# Fitting a minibinder to a Macrococcus canis capsid protein

A surface that mixes oily, polar and charged side chains poses an awkward chemical problem: a partner has to cover the greasy parts without stranding groups that would rather stay in water. Our target, a putative minor capsid protein from Macrococcus canis, presents such a mixture across strands, loops and a little helix.

The target sequence, possibly one domain of the protein: MTQLPLSFLIHEMEYHEFYGSDSWDTDLYRDPVTVKNIRFDETTVYSKDLTERKIVANGVVFVDGFHSTPILDYKEESKVYINGKKYIIVKVIPCYQPQSNTIHHYELEVV

The starting 76-residue minibinder: RREEAREFIRILEEYFGGPEASNVRLARHLLRDPEKVSVRGLRELIDYFSEFLADYDPEGARRMRRRLERVLRRWN

Computed backbone of the complex, before any changes:
């Protein structure tokens, strides 16, 4: 069993889980959770469509299944704050341990 | 260091099955700014990728590690 190297997990984020909309179509979020030992890379993410490449995100958050605490299940449309800047999670990519269904880490694509 | 980082990633592509493999994508992110990655940091990456591969291809992991260590020797 392997883990992302801790020395590369130097950031933290405040995660606000999306859980629906109210009667005024306002997005609702659960109370924030501070997730420590994550890595945020502000970079352009392109689609994997071989016929058309599109920009699909402006950053990626790496969340390690061991070092990043607390352990959460991430949801699309949730808010995160990193260094005081707001991002929205547009894709949650689970990455698994070799030959296993055990989570190794998540890649969260954010805008 | 940019050339060495590209070679590092190219080696990973050979052993992890191409540029879209999750470990190759991870390496591209971790090495996107090679000037911020110390010799010790690169050693940690070599250990990580080698241990990952060794879980199911120990001979490949030894060969890959030797090639990655040549990149490490040129990192400074």
């Amino acid at each position: 069993m392997t883990q992302l190297p801790l020395s590369f997990l130097i950031h933290e984020m405040e995660y606000h889980e999306f859980y629906g909309s109210d009667s005024w179509d306002t997005d609702l979020y659960r109370d924030p959770v501070t997730v420590k030992n994550i890595r945020f890379d502000e970079t352009t993410v392109y689609s994997k469509d071989l016929t058309e490449r599109k920009i699909v995100a402006n950053g990626v958050v790496f969340v390690d299944g061991f070092h990043s605490t607390p352990i959460l299940d991430y949801k699309e449309e949730s808010k995160v704050y990193i260094n005081g800047k707001k991002y929205i999670i547009v894709k949650v990519i689970p990455c698994y341990q070799p030959q296993s269904n055990t989570i190794h880490h998540y890649e969260l694509e954010v805008v | 260091r940019r050339e060495e980082a590209r070679e590092f990633i190219r080696i990973l592509e050979e052993y992890f099955g191409g540029p879209e493999a999750s470990n190759v994508r991870l390496a591209r992110h971790l090495l996107r700014d090679p000037e911020k990655v110390s010799v010790r940091g690169l050693r940690e990456l070599i250990d990580y990728f080698s241990e990952f591969l060794a879980d199911y291809d120990p001979e490949g992991a030894r060969r890959m590690r030797r090639r990655l260590e040549r990149v490490l020797r040129r990192w400074n």

Every structure and binding outcome here is predicted by computer, and none is measured. Each round makes one swap in the parent sequence, the best design so far. At the outset, the prediction cannot place the binder on the target with confidence.

1. What does L26V do in the binder's second helix? It outperforms the start by a wide margin in silico. A defined complex appears, with V26 resting against the target's L4 and F62. Valine is one carbon smaller than leucine, and its compact shape plausibly lets the helix settle onto this hydrophobic patch. V26 joins the parent sequence.

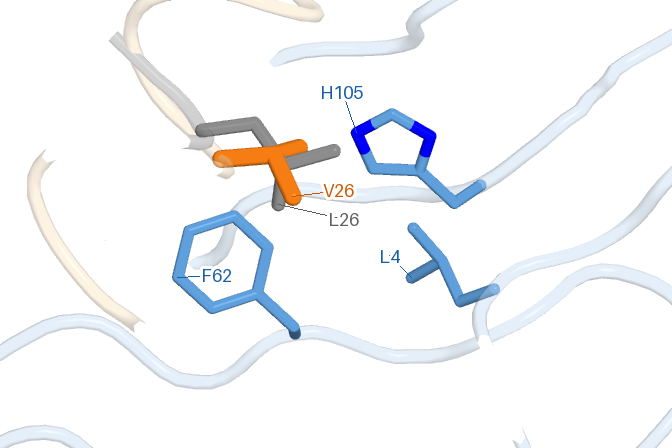
L26V near target residues L4, F62 and H105, with the old side chain gray, the new one orange and the target blue. In every panel, a dashed line is a polar contact in that particular model; the description keeps to bonds found in a majority of the models.

2. How does D55F fare in the third helix? It ranks higher and is carried forward. The aspartate lay against the target's M1, whereas phenylalanine meets P98 and hydrogen bonds through its backbone to Q99. Binder residues Y48 and Y56 also gain hydrogen bonds, though a few packing contacts elsewhere lapse. An oily side chain probably suits this methionine and proline neighborhood better than a carboxylate.

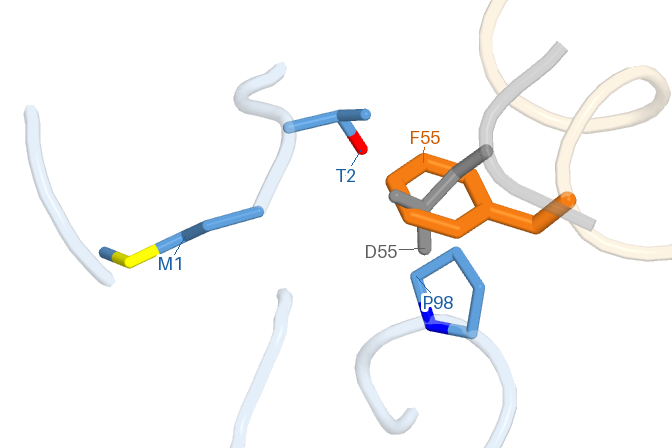
D55F with target residues M1, T2 and P98.

3. What about Y48W, also in the third helix? The calculation strongly disfavors it. Tyrosine nestles against the target's Q3, L4, P5 and H104, hydrogen bonding to the histidine, while tryptophan leaves no reliable binding pose. Its double ring may be too bulky for the space.

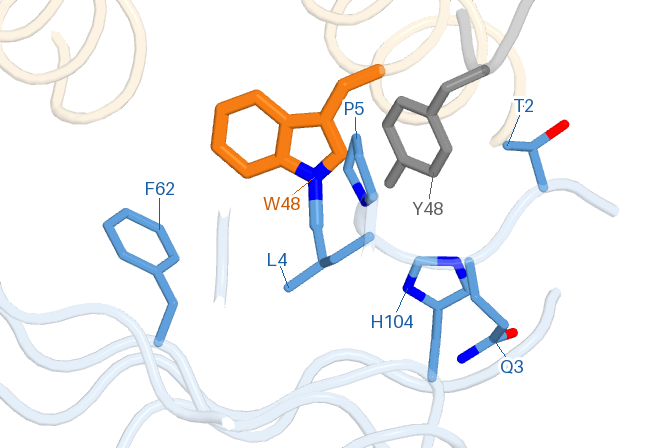
Y48W with target residues T2, Q3, L4, P5, F62 and H104.

4. And Y48E, which puts a charge there? It falls far behind in the prediction, again without a trustworthy placement. Glutamate can accept hydrogen bonds, but presumably cannot replace a ring lying against the target's L4 and P5.

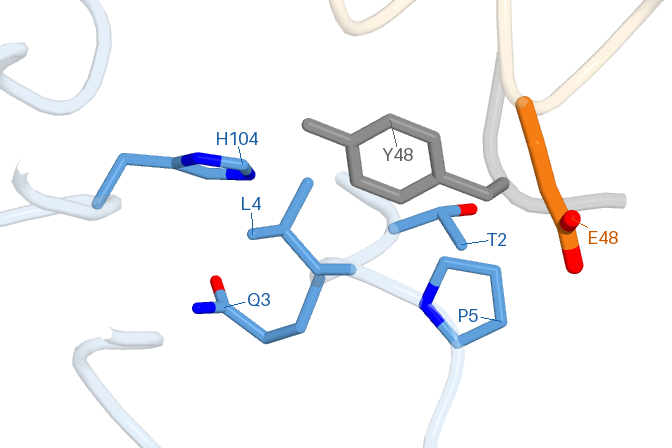
Y48E with target residues T2, Q3, L4, P5 and H104.

5. What happens with F52R, a helical turn further along? The modelled interaction gets weaker. Arginine gives up phenylalanine's contact with the target's P98 and hydrogen bonds to H104, while binder Y48 loses its own bond to that histidine. The new polar contact apparently does not repay those losses.

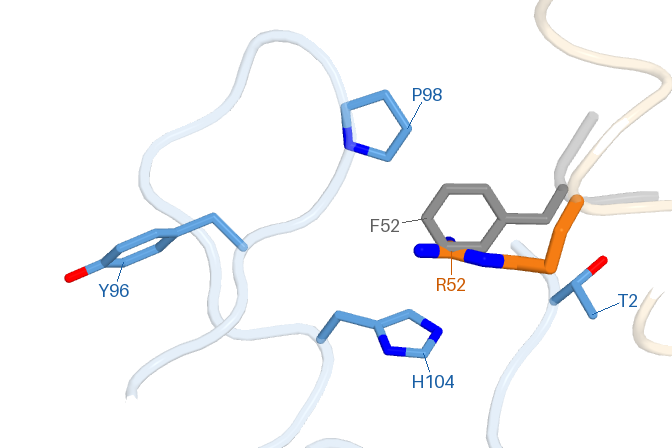
F52R with target residues T2, Y96, P98 and H104.

6. Where does E44Y, earlier in the same helix, land? It ranks far lower. Glutamate touches the target's P5 and hydrogen bonds to S7; with tyrosine, the docking becomes uncertain. A rigid ring may be unable to reproduce that arrangement.

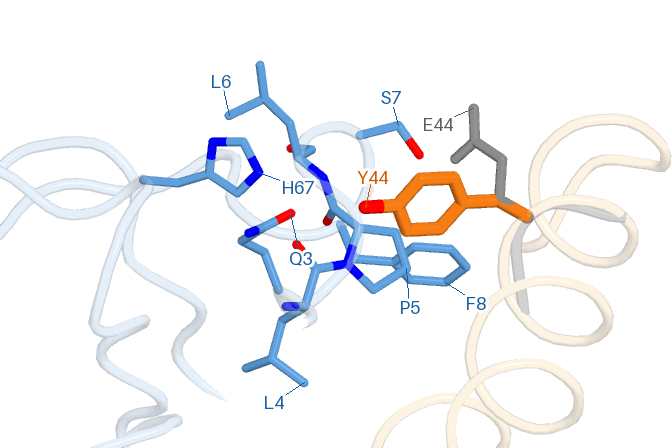
E44Y, laid onto the earlier design's pose, with target residues Q3, L4, P5, L6, S7, F8 and H67.

7. How does the neighboring swap L45I compare? It underperforms badly in silico. Both isomers touch the target's F8, but binder R32 loses its salt bridge to the target's D41, and binder E44 leaves P5. Isoleucine branches closer to the backbone and might shift the helix, though the contacts do not fully explain so large a drop.

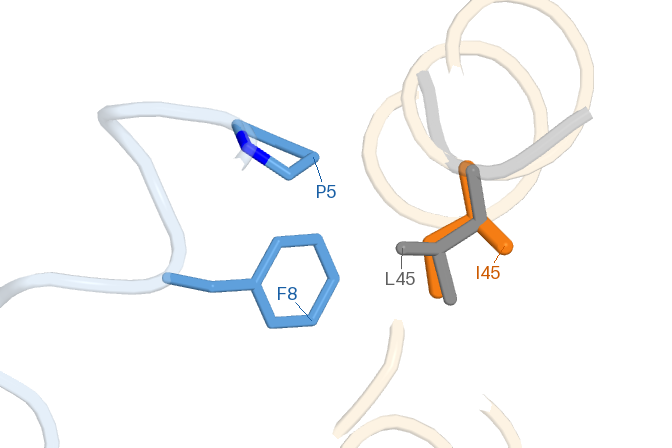
L45I with target residues P5 and F8.

8. What comes of Y48F, which removes a single hydroxyl? It comes out behind in the prediction. The ring keeps all of tyrosine's packing partners and adds the target's T2, but cannot hydrogen bond to H104. This suggests that the hydroxyl contributes, while the ring alone is enough to keep a defined pose.

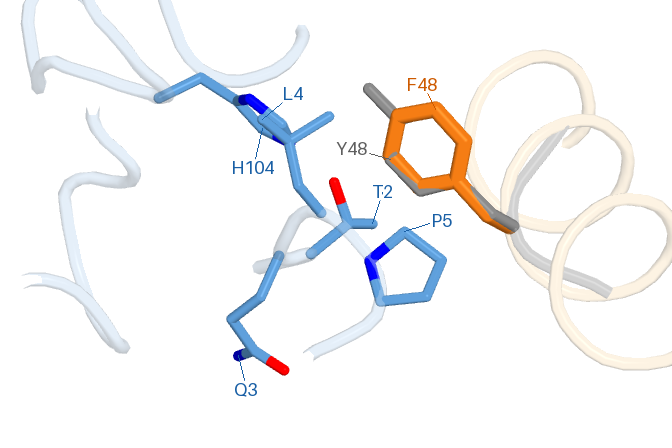
Y48F with target residues T2, Q3, L4, P5 and H104.

9. How about a small amide, Y48N? The calculation heavily disfavors it and finds no dependable pose. Asparagine is probably too short to cover the target's Q3, L4 and P5 while reaching H104.

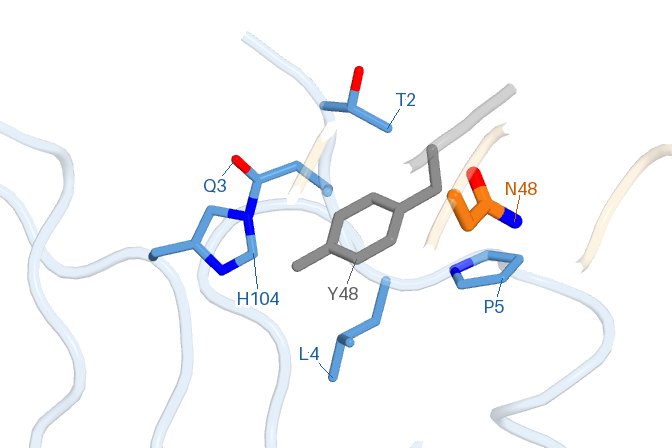
Y48N with target residues T2, Q3, L4, P5 and H104.

10. What does the same amide do in E44N? It ranks much lower, and the binder's placement is again unclear. Asparagine is shorter than glutamate and neutral, so lost reach toward the target's S7, lost charge or a poorer fit to a helix could each be responsible.

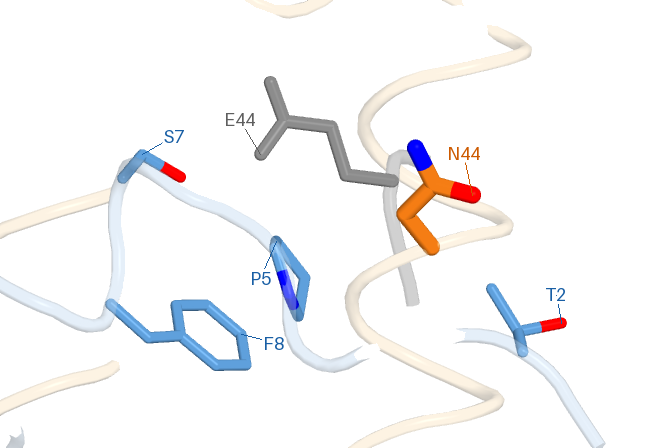
E44N with target residues T2, P5, S7 and F8.

11. Back in the second helix, what is the effect of R25K? The modelled interaction weakens. Arginine forms a salt bridge with the target's E107, but lysine finds no lasting partner. The charge is the same, so arginine's longer reach and forked tip likely matter.

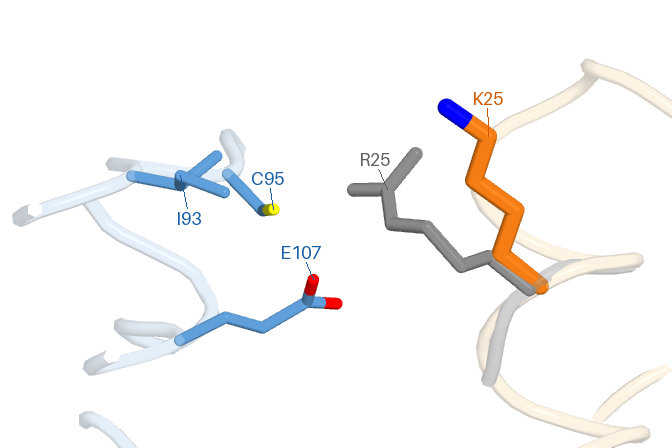
R25K with target residues I93, C95 and E107.

12. How does Y48Q perform? It underperforms severely in silico, with no convincing complex. Glutamine reaches further than asparagine, yet still lacks the flat face that tyrosine lays against the target. Hydrogen bonding capacity alone seems insufficient here.

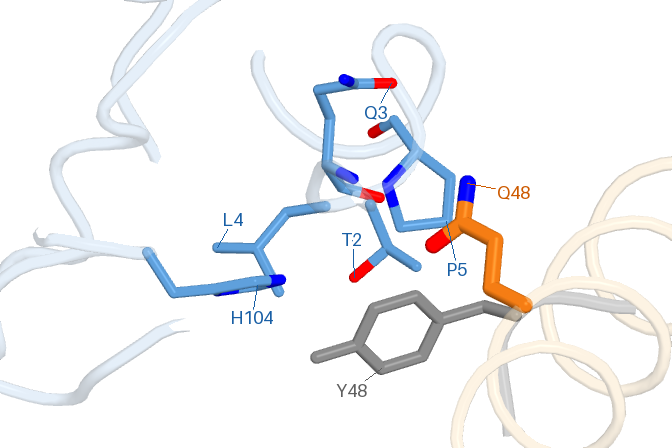
Y48Q, laid onto the earlier design's pose, with target residues T2, Q3, L4, P5 and H104.

13. What follows from reversing a second-helix charge with R32E? The design ranks lower. Arginine lies against the target's D41 and T43, forming a salt bridge to D41 and a hydrogen bond to the E42 backbone. Glutamate bonds to T43 but brings a negative charge close to D41, and binder H29 loses its packing on that aspartate. Repulsion is the likely cost.

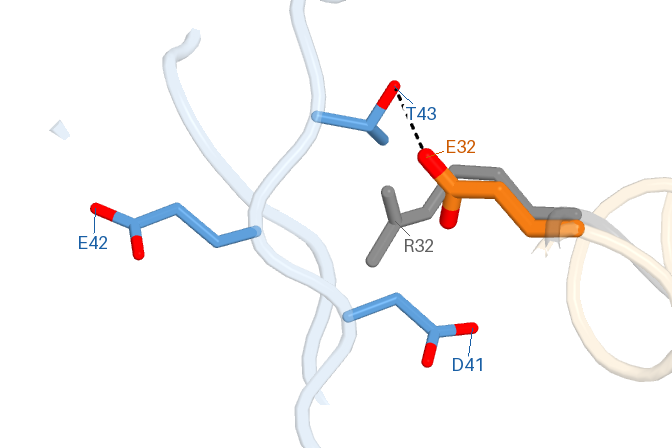
R32E with target residues D41, E42 and T43.

14. What does F52I, from aromatic to branched, bring? A much weaker modelled interaction. Isoleucine touches the target's T2 instead of P98, and binder residues F55 and Y56 both lose their hydrogen bonds to Q99. Since arginine also gives up P98, the phenyl ring seems to help seat this end of the helix.

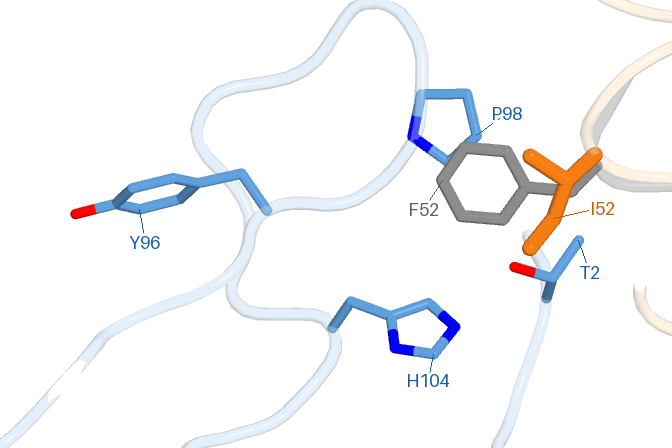
F52I with target residues T2, Y96, P98 and H104.

15. What happens when G41L adds a side chain to the third helix? The ranking is essentially unchanged, and the parent sequence keeps its glycine. Glycine only grazes the target's F8, while leucine leans on S7 and F8. Other contacts shuffle: binder V26 regains the target's L4, for example, but binder V37 leaves F8. Gains and losses appear to cancel.

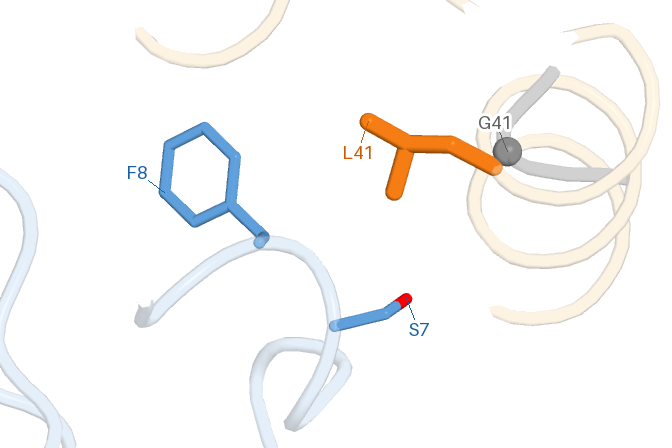
G41L with target residues S7 and F8.

16. How does F55M measure up? It comes out ahead in the prediction and enters the parent sequence. Methionine touches both M1 and P98 of the target, which aspartate and phenylalanine each reached only singly. The hydrogen bonds to Q99 go, but binder residues S22, V26 and F52 recover contacts with the target's C95, L4 and H104, respectively. A flexible hydrophobic chain may let both helices sit more comfortably.

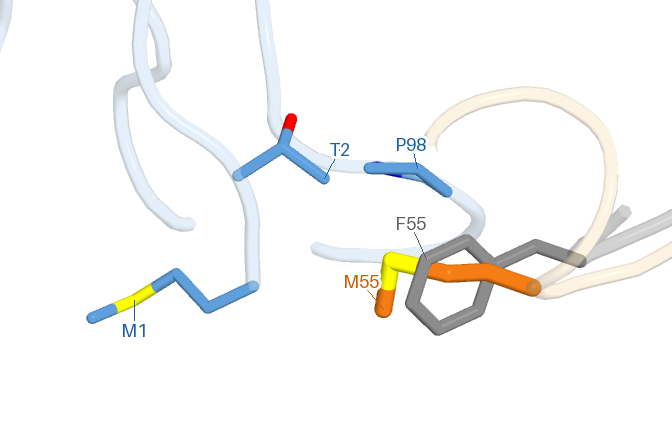
F55M with target residues M1, T2 and P98.

17. What does V26L, restoring the original residue, do in this setting? It ranks far lower. Leucine touches the target's L4 and F62 just as valine does, but binder R32 loses its contacts with the E42 backbone and T43. As in the first round, valine is preferred, perhaps because the extra bulk nudges the helix out of place.

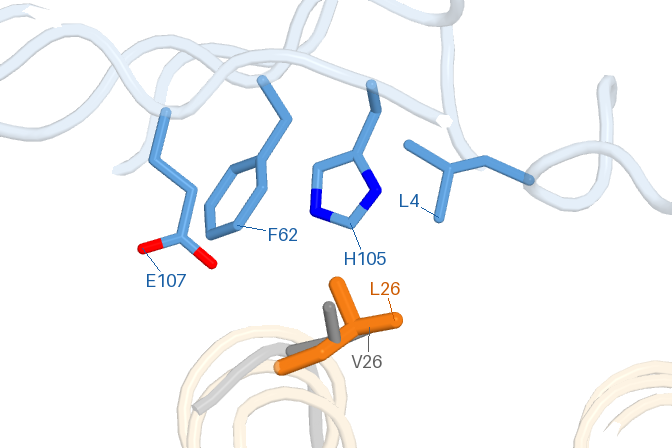
V26L with target residues L4, F62, H105 and E107.

18. And what of R32H? The calculation favors it, and it is kept. Histidine gives up arginine's salt bridge and its bond to the target's E42 backbone, but packs against D41 and T43 and hydrogen bonds to both. Taken with the glutamate result, this suggests that a well-placed donor matters more here than a full positive charge.

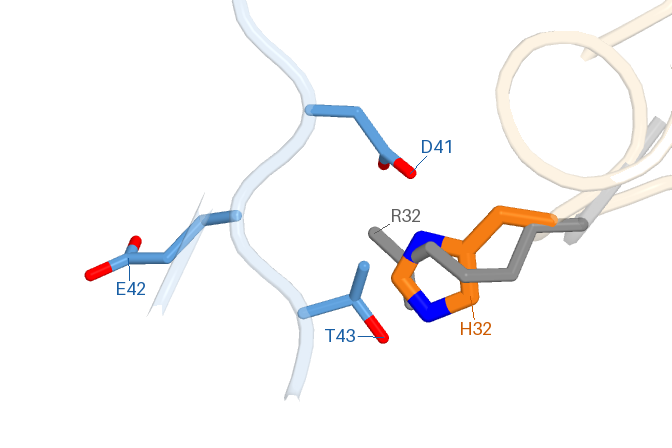
R32H with target residues D41, E42 and T43.

The best design overall carries L26V/R32H/D55M. It ranks far above the start and has a confidently predicted interface.

Its sequence: RREEAREFIRILEEYFGGPEASNVRVARHLLHDPEKVSVRGLRELIDYFSEFLAMYDPEGARRMRRRLERVLRRWN

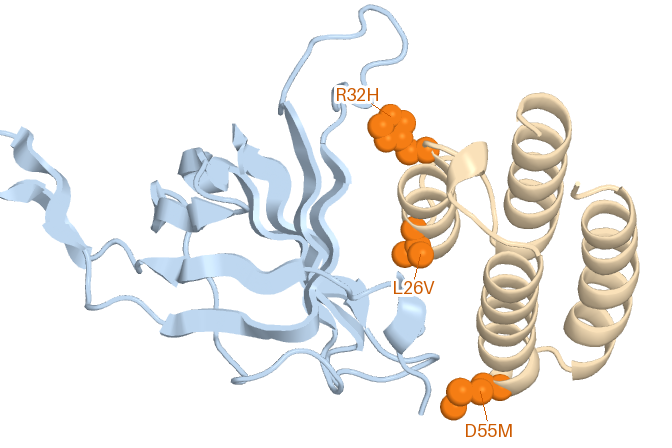
The whole final complex, with the target pale blue, the binder pale orange and side chains that differ from the start as orange spheres.

So what does this target want? Along the binder's second helix, the predictions favor a compact valine at 26 against the target's L4 and F62, arginine at 25 for E107, and histidine at 32 for D41 and T43. Binder residues H29, L30 and V37 extend the modelled interface over the target's D41, V60, F62, R39 and F8, though they remain untested.

Along the third helix, they favor tyrosine at 48 above every alternative tried, with its ring on the target's Q3, L4 and P5 and a hydrogen bond to H104. They also favor glutamate at 44 for S7, leucine at 45 for F8, phenylalanine at 52 for P98 and H104, and a flexible methionine at 55 spanning M1 and P98. Binder position 41 accepts glycine or leucine.

The predictions disfavor an acid facing the target's D41, lysine at 25, tyrosine or asparagine at 44, arginine at 52, and an oversized ring or a nonaromatic polar side chain at 48. Leucine at 26 and isoleucine at 45 or 52 are especially costly in silico, a sign that the hydrophobic patches here call for a particular shape as well as an oily surface.